Q: What is the target, and where is its site?

A: It is a putative methylmalonyl-CoA epimerase from the Terrabacteria group, possibly just one domain. The site spans strands, loops and a helix. Structures and binding outcomes here are all computed, not measured.

Q: The target sequence is: MFDAQRVVQIGVVVKNLDEAMQYYAENFGMGPFALMDSDVAAANYYGQRRPQHNRIALCRLGPVVFELIECLSGDCVHADYLKEHGEGVDHICFQVDNLEEEIKAFEARGFRYIEGDEREGFAYIDGDKVGGMKIEMVDYDMMAFYEKLLEEQNEGKE

The starting nanobody, numbered sequentially along its chain, is: QVKLEESGGGLVQAGGSLRLSCAASGSIDYLLTMGWFRQAPGKEREFVADIDLKTGDTYYADSVKGRFTIYRDNYKNTVYLQMNSLKPEDTAVYYCNAFDFLYRTSYWGQGTQVTVSS

Predicted complex (target, then binder):
Amino acid sequence: MFDAQRVVQIGVVVKNLDEAMQYYAENFGMGPFALMDSDVAAANYYGQRRPQHNRIALCRLGPVVFELIECLSGDCVHADYLKEHGEGVDHICFQVDNLEEEIKAFEARGFRYIEGDEREGFAYIDGDKVGGMKIEMVDYDMMAFYEKLLEEQNEGKE
Amino acid sequence: QVKLEESGGGLVQAGGSLRLSCAASGSIDYLLTMGWFRQAPGKEREFVADIDLKTGDTYYADSVKGRFTIYRDNYKNTVYLQMNSLKPEDTAVYYCNAFDFLYRTSYWGQGTQVTVSS
Repeated sequence: MFDAQRVVQIGVVVKNLDEAMQYYAENFGMGPFALMDSDVAAANYYGQRRPQHNRIALCRLGPVVFELIECLSGDCVHADYLKEHGEGVDHICFQVDNLEEEIKAFEARGFRYIEGDEREGFAYIDGDKVGGMKIEMVDYDMMAFYEKLLEEQNEGKE
Repeated sequence: QVKLEESGGGLVQAGGSLRLSCAASGSIDYLLTMGWFRQAPGKEREFVADIDLKTGDTYYADSVKGRFTIYRDNYKNTVYLQMNSLKPEDTAVYYCNAFDFLYRTSYWGQGTQVTVSS
């Protein structure tokens, strides 16, 4: 069963990742940022295998991970958000125990599974977009993922 | 970083078969999938097939279902694409692709030419 207390991430779509990281670091002390050059050759987007290329930055924000996303090319729900709304809070993410079961449960309630990859362990669902946001679900420990990614990047720089 | 080395391309008559291979080396601990894309002259690169390196589950483009088979040798970090009943429209450069879960990024081989003569 979905548990809203298992919130793990807030995701924000921005036009320029470097400028956004600098803004949050300088004004609010947020960081360190772990970076991903998300270059997916065949992502599942509305049931179609589509390329997408995004730059993503993650940092700790209290008990959750703060995610900044810059869309570079291809098809993804974040690019759709940017086109429709400009910059803003794109989604809130929750950890679930069984991603496939939760996707099916939400679809039975009229939500759409709009982007995801069960092999990667994530899914975006979309209902009436109350407040302009999507809901994301992941089946892994988001904070541990951030910490591992940051660790690997720091070791690569030494 | 991940290095991909493809082999097995060549010239074959329509109706024939070829087997491509792709070996992954380097920082491969977080690879989630490996697979193949192809690009014919003047066309966009298109998905052909991939395999989940954890589960062995496979996925195929509709244009190759029933003719192509992807499979893996886990000990060698190598993926194979068996291409049967080849058609002239299968002519393309075939690129190995590996997807890294941690960095969420793709790595590409340099490509191998497959030419199917009528």

The first round is S106->K in the binder's CDR3, where serine hydrogen-bonds to the backbone of target D39. Is predicted affinity enhanced?

A: No, it is greatly diminished, with no reliable pose. A long lysine probably cannot fit so close to the target's backbone.

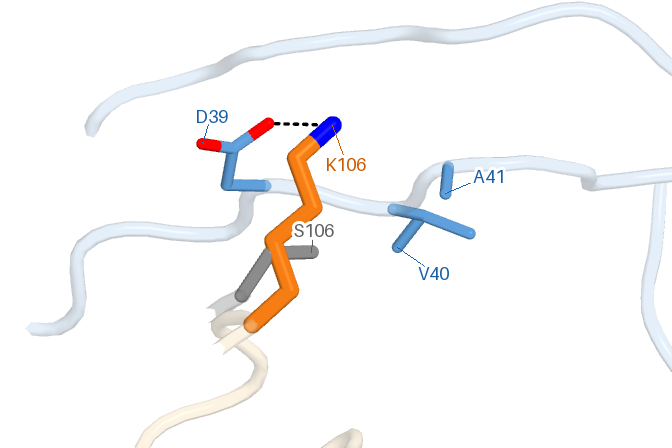
S106->K beside target D39, V40 and A41, with old side chains gray, new ones orange and target residues blue. In every panel, a dashed line is a polar contact in that particular model; the description keeps to bonds found in a majority of the models.

Q: Next is L32->R + D52->S + T105->K. L32 in CDR1 touches target R119 and E120, D52 in CDR2 touches R119, and T105 in CDR3 bonds to D37's backbone. Is association disrupted?

A: Yes, severely: no dependable complex is predicted. Added positive charge near R119 may be unfavorable, but the three effects cannot be separated.

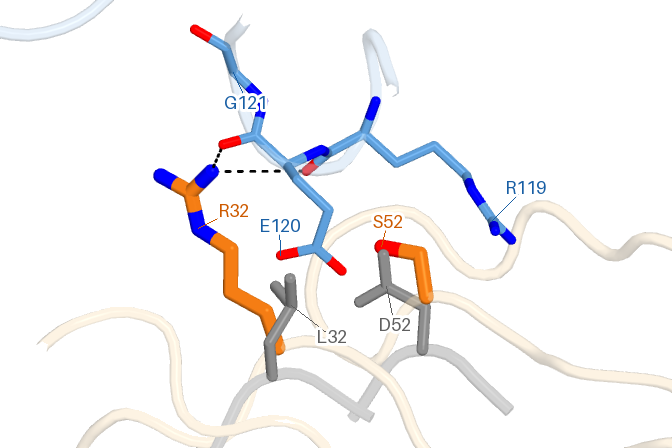
L32->R and D52->S beside target R119, E120 and G121.

Q: T55 in CDR2 has no steady target contact. Does T55->E weaken or strengthen binding?

A: Neither; predicted binding is about steady. Glutamate finds no lasting partner either, so the starting design remains the current lead.

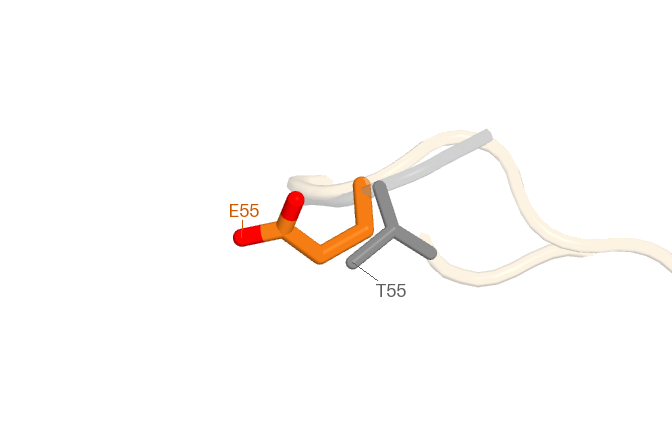
T55->E, with no target residue near enough to draw.

Q: Take F99->L + R104->L + T105->A, all in CDR3. F99 rests on target V40 and E120, and T105 bonds to D37's backbone. R104 touches M36, hydrogen-bonds to S38 and D39's backbone, and salt-bridges E120. Is binding preserved, improved or reduced?

A: Sharply reduced in the prediction, with no clear pose. Losing arginine's polar network is a plausible cause, though no mutation is isolated.

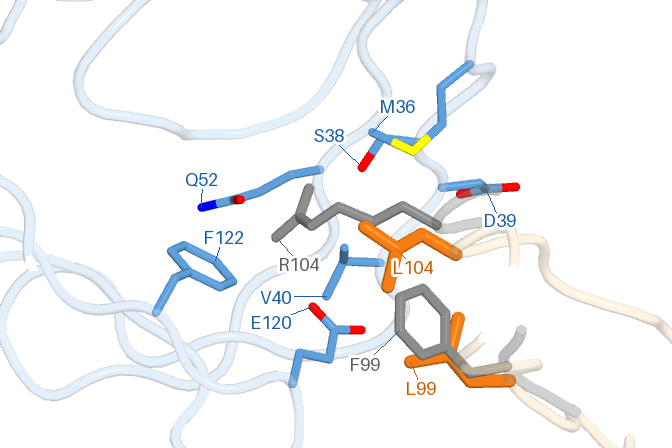
F99->L and R104->L beside target S38, V40, E120 and F122.

Q: F101 in CDR3 lies against target E120 and Y140. How does F101->P compare with the current lead?

A: It is predicted to outperform it by far, and becomes the current lead. Proline touches only E120, but binder Y103 gains target M36 and F145. Binder D52 gains a salt bridge to R119, while D50 loses its own. Proline may hold the loop in a favorable shape.

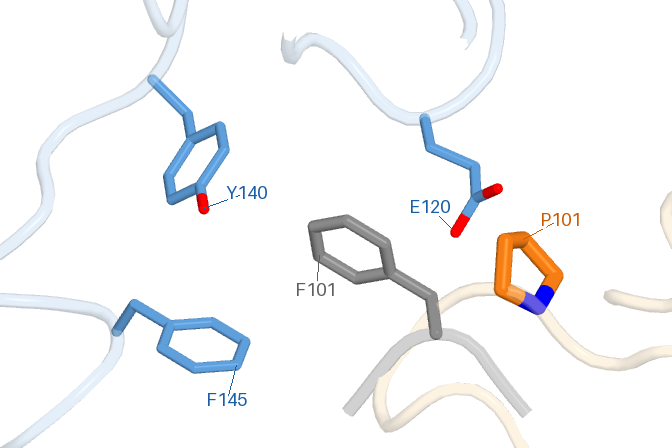
F101->P beside target E120, Y140 and F145.

Q: S106 now leans on target D39 and bonds to its backbone. Does S106->N enhance affinity?

A: No, predicted affinity is diminished. Asparagine bonds to the backbones of D39 and A41, but binder Y103 and R104 lose packing against M36, and R104 against S38. The larger residue seems to nudge the loop out of place.

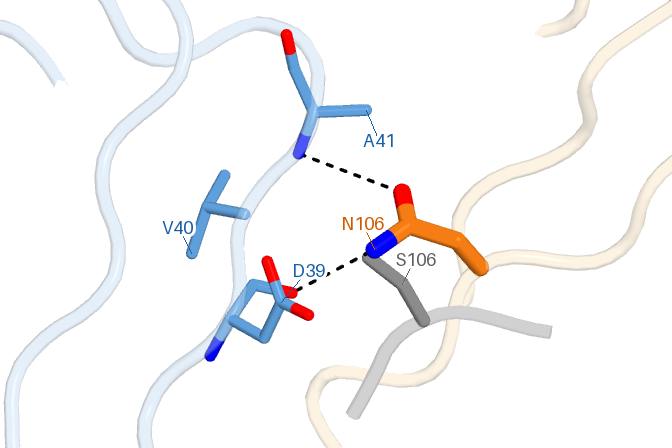
S106->N beside target D39, V40 and A41.

Q: Y103 in CDR3 contacts target M36, F145 and L149 and hydrogen-bonds to E152. Does Y103->R disrupt association?

A: Yes, the predicted loss is large. Arginine salt-bridges E152 but gives up the ring's packing. A charge pair apparently cannot make up for leaving that hydrophobic patch.

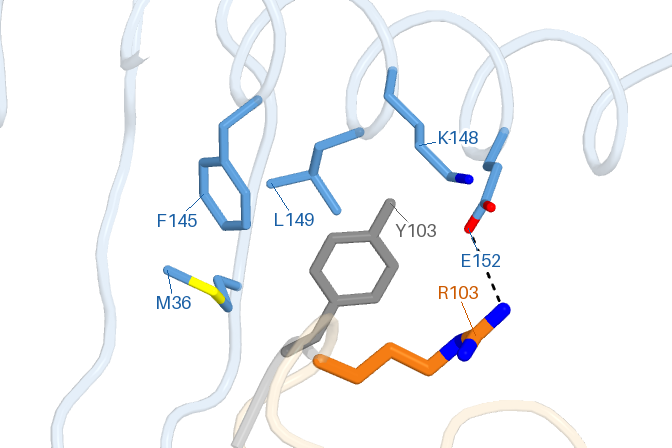
Y103->R beside target M36, F145, L149 and E152.

Q: R104 keeps its polar bonds and now also touches target V40 and F122. Does R104->Y weaken or strengthen binding?

A: It weakens predicted binding greatly, leaving no credible pose. Tyrosine offers bulk, but no positive charge for E120.

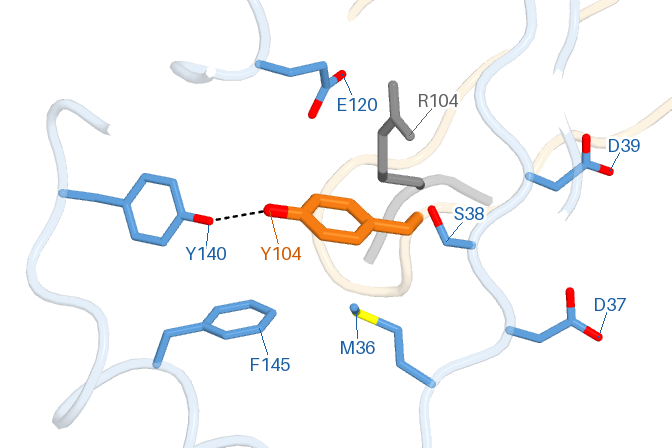
R104->Y beside target M36, S38, D39 and E120.

Q: With R104->N, replacing that same arginine between target S38 and E120, is binding preserved, improved or reduced?

A: Heavily reduced in the model, again without a settled pose. Polarity alone seems insufficient; the position probably needs both reach and charge.

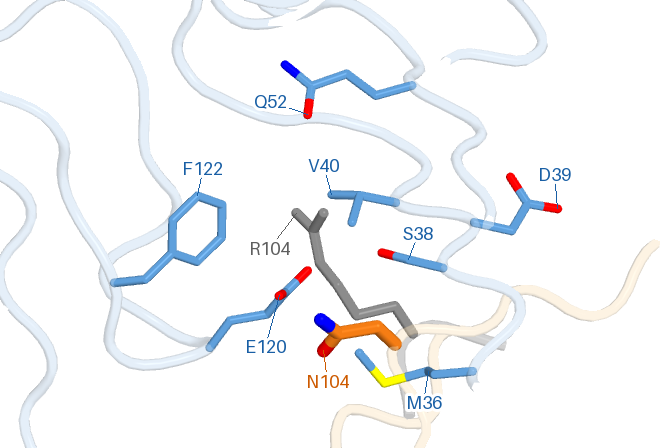
R104->N beside target S38, V40, E120 and F122.

Q: Consider D52->Y + T55->E + S106->N. D52 salt-bridges target R119, T55 has no steady partner, and S106 bonds to D39's backbone. How does this variant compare?

A: It is predicted to outperform the current lead, and replaces it. Y52 hydrogen-bonds to target R49 and D117 and lies against R119. E55 touches R119, and binder D57 gains a salt bridge to it. N106 bonds to the D39 and A41 backbones, while R104 loses its backbone bond to D39. The richer CDR2 contacts may explain the gain, but this round cannot assign credit.

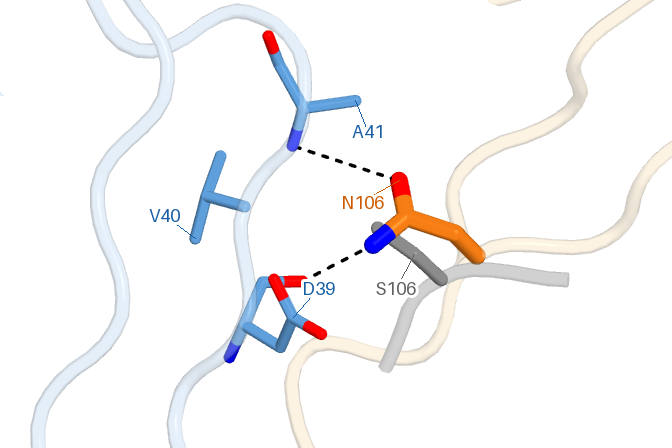
S106->N beside target D39, V40 and A41.

Q: Next is D50->E + E55->G + R104->M. D50 in CDR2 salt-bridges target R49, E55 touches R119, and R104 engages S38, V40 and E120. Is affinity enhanced?

A: No, predicted affinity is far lower, with no trustworthy pose. Uncharged methionine fits the pattern at 104, though the other mutations may contribute.

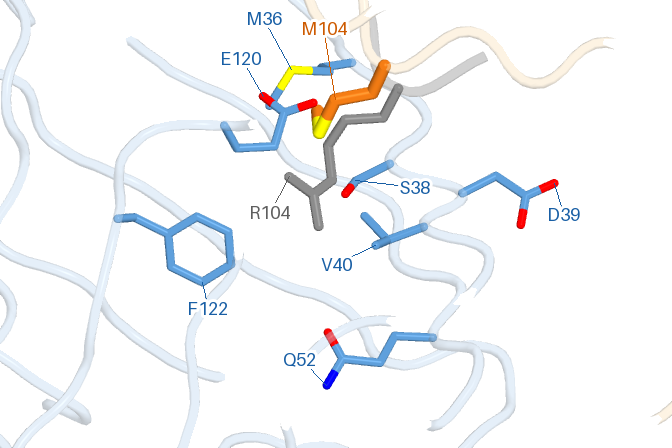
R104->M beside target S38, V40, E120 and F122.

Q: Y52 spans target R49, D117 and R119. Does the reversion Y52->D disrupt association?

A: Yes, strongly, according to the prediction. Aspartate regains its R119 salt bridge, but the R49 and D117 bonds vanish, as does binder D57's bridge. This points to tyrosine as the main source of the earlier gain.

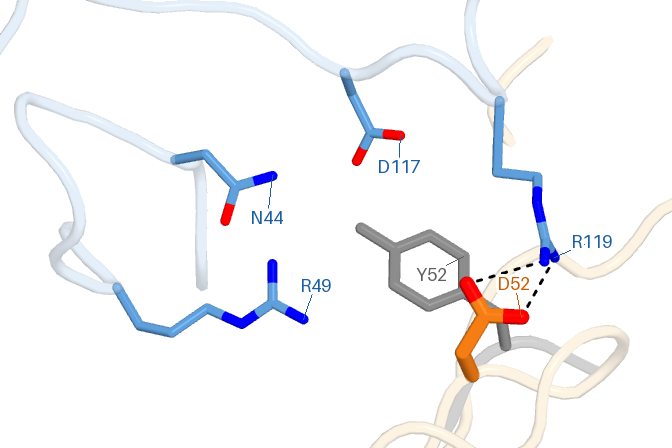
Y52->D beside target N44, R49, D117 and R119.

Q: F99 currently rests on target V40. Does F99->K weaken or strengthen binding?

A: It weakens modelled binding drastically, and no firm pose emerges. A charged amine is probably a poor substitute for a ring against valine.

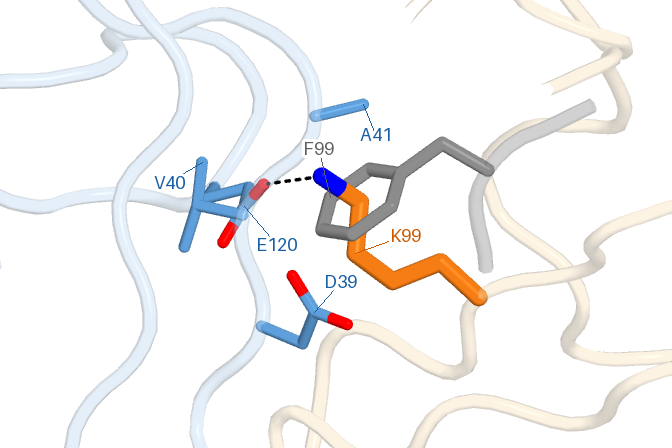
F99->K beside target D39, V40, A41 and E120.

Q: Y103 touches target L149 and hydrogen-bonds to E152. After Y103->E, is binding preserved, improved or reduced?

A: Greatly reduced in the prediction, without a reliable pose. Like arginine, glutamate lacks the ring, and it may also repel E152.

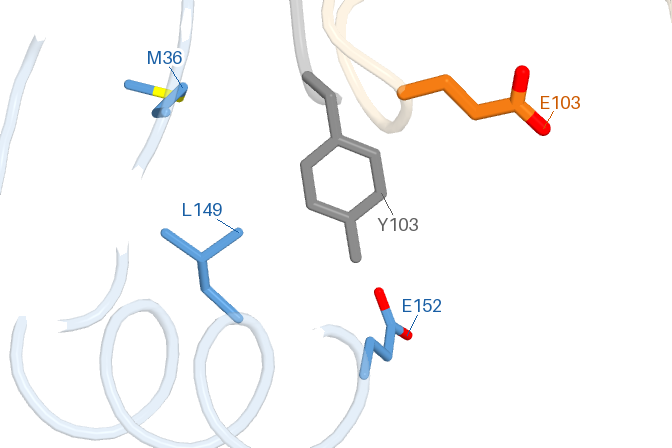
Y103->E, overlaid on the earlier design's pose, beside target M36, L149 and E152.

Q: Y52->L replaces the tyrosine bonded to target R49 and D117. How does it compare with the current lead?

A: It is predicted to fall far short, with no convincing pose. Leucine cannot make those hydrogen bonds, so hydrophobic bulk alone seems inadequate.

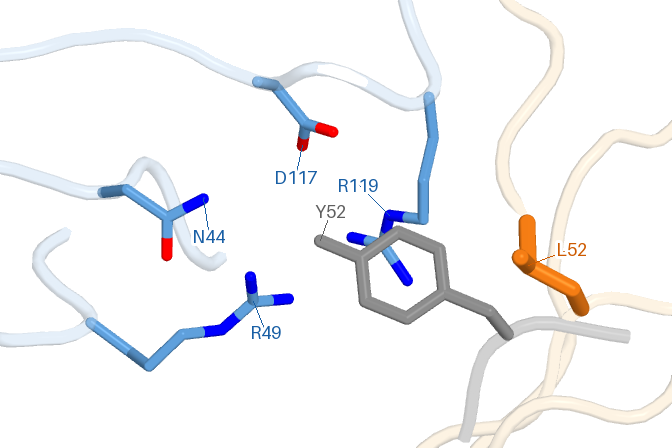
Y52->L beside target N44, R49, D117 and R119.

Q: Take D50->E + D57->S + N106->R. D50 and D57 in CDR2 salt-bridge target R49 and R119 respectively, and N106 bonds to the D39 and A41 backbones. Is affinity enhanced?

A: No, the predicted drop is steep, and the pose is uncertain. Crowding at 106, a missing charge at 57 or a longer acid at 50 could each matter.

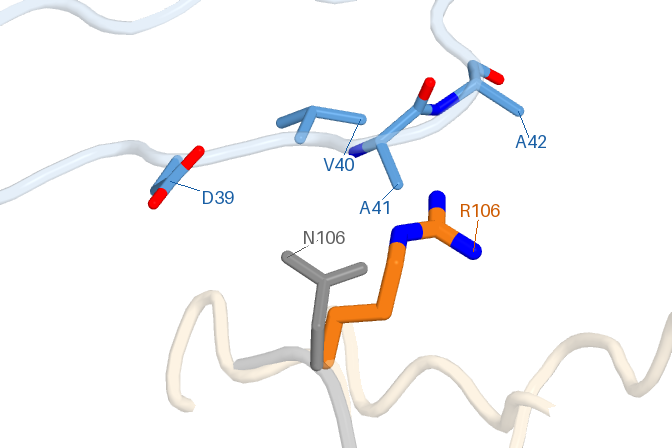
N106->R, overlaid on the earlier design's pose, beside target D39, V40, A41 and A42.

Q: Does N106->S, replacing the asparagine bonded to those two backbone sites, disrupt association?

A: No, predicted association is promoted, making this the current lead. Serine sits against D39 and pairs with its backbone. Binder R104 recovers its D39 backbone bond, Y103 regains M36, and F99 regains E120. Asparagine was apparently a cost that the CDR2 mutations outweighed.

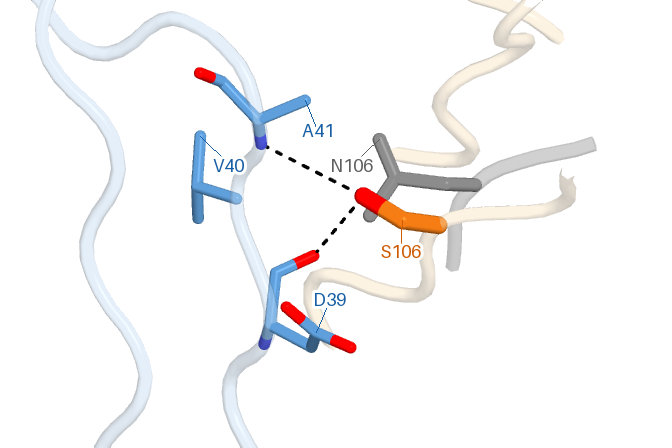
N106->S beside target D39, V40 and A41.

Q: Which design is best overall?

A: That last one, carrying D52->Y + T55->E + F101->P. It has a confidently modelled interface and is predicted to bind far better than the start.

Its sequence is: QVKLEESGGGLVQAGGSLRLSCAASGSIDYLLTMGWFRQAPGKEREFVADIYLKEGDTYYADSVKGRFTIYRDNYKNTVYLQMNSLKPEDTAVYYCNAFDPLYRTSYWGQGTQVTVSS

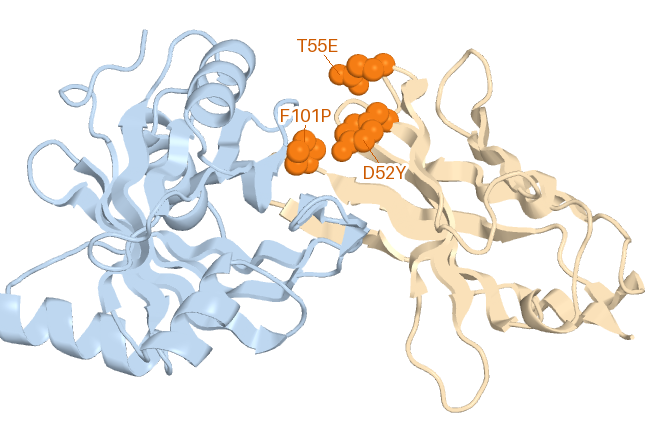
The final complex, with the target pale blue, the binder pale orange and side chains that differ from the start as orange spheres.

Q: What does this target want from a binder?

A: In CDR3, the predictions favor aromatic F99 against target V40, proline at 101, and tyrosine at 103 for the M36, F145 and L149 patch and for E152. They favor arginine at 104 to link S38 and E120, and a small serine at 106 beside D39's backbone.

In CDR2, they favor tyrosine at 52, joining target R49, D117 and R119. Acidic D50, E55 and D57 pair with those two arginines, although their individual benefits are unproven. Framework F37, F47 and W108, never varied, cover target A41 and A42.

The predictions argue against replacing R104, enlarging 106, or trading the rings at 52, 99 and 103 for charged side chains, even when a salt bridge results.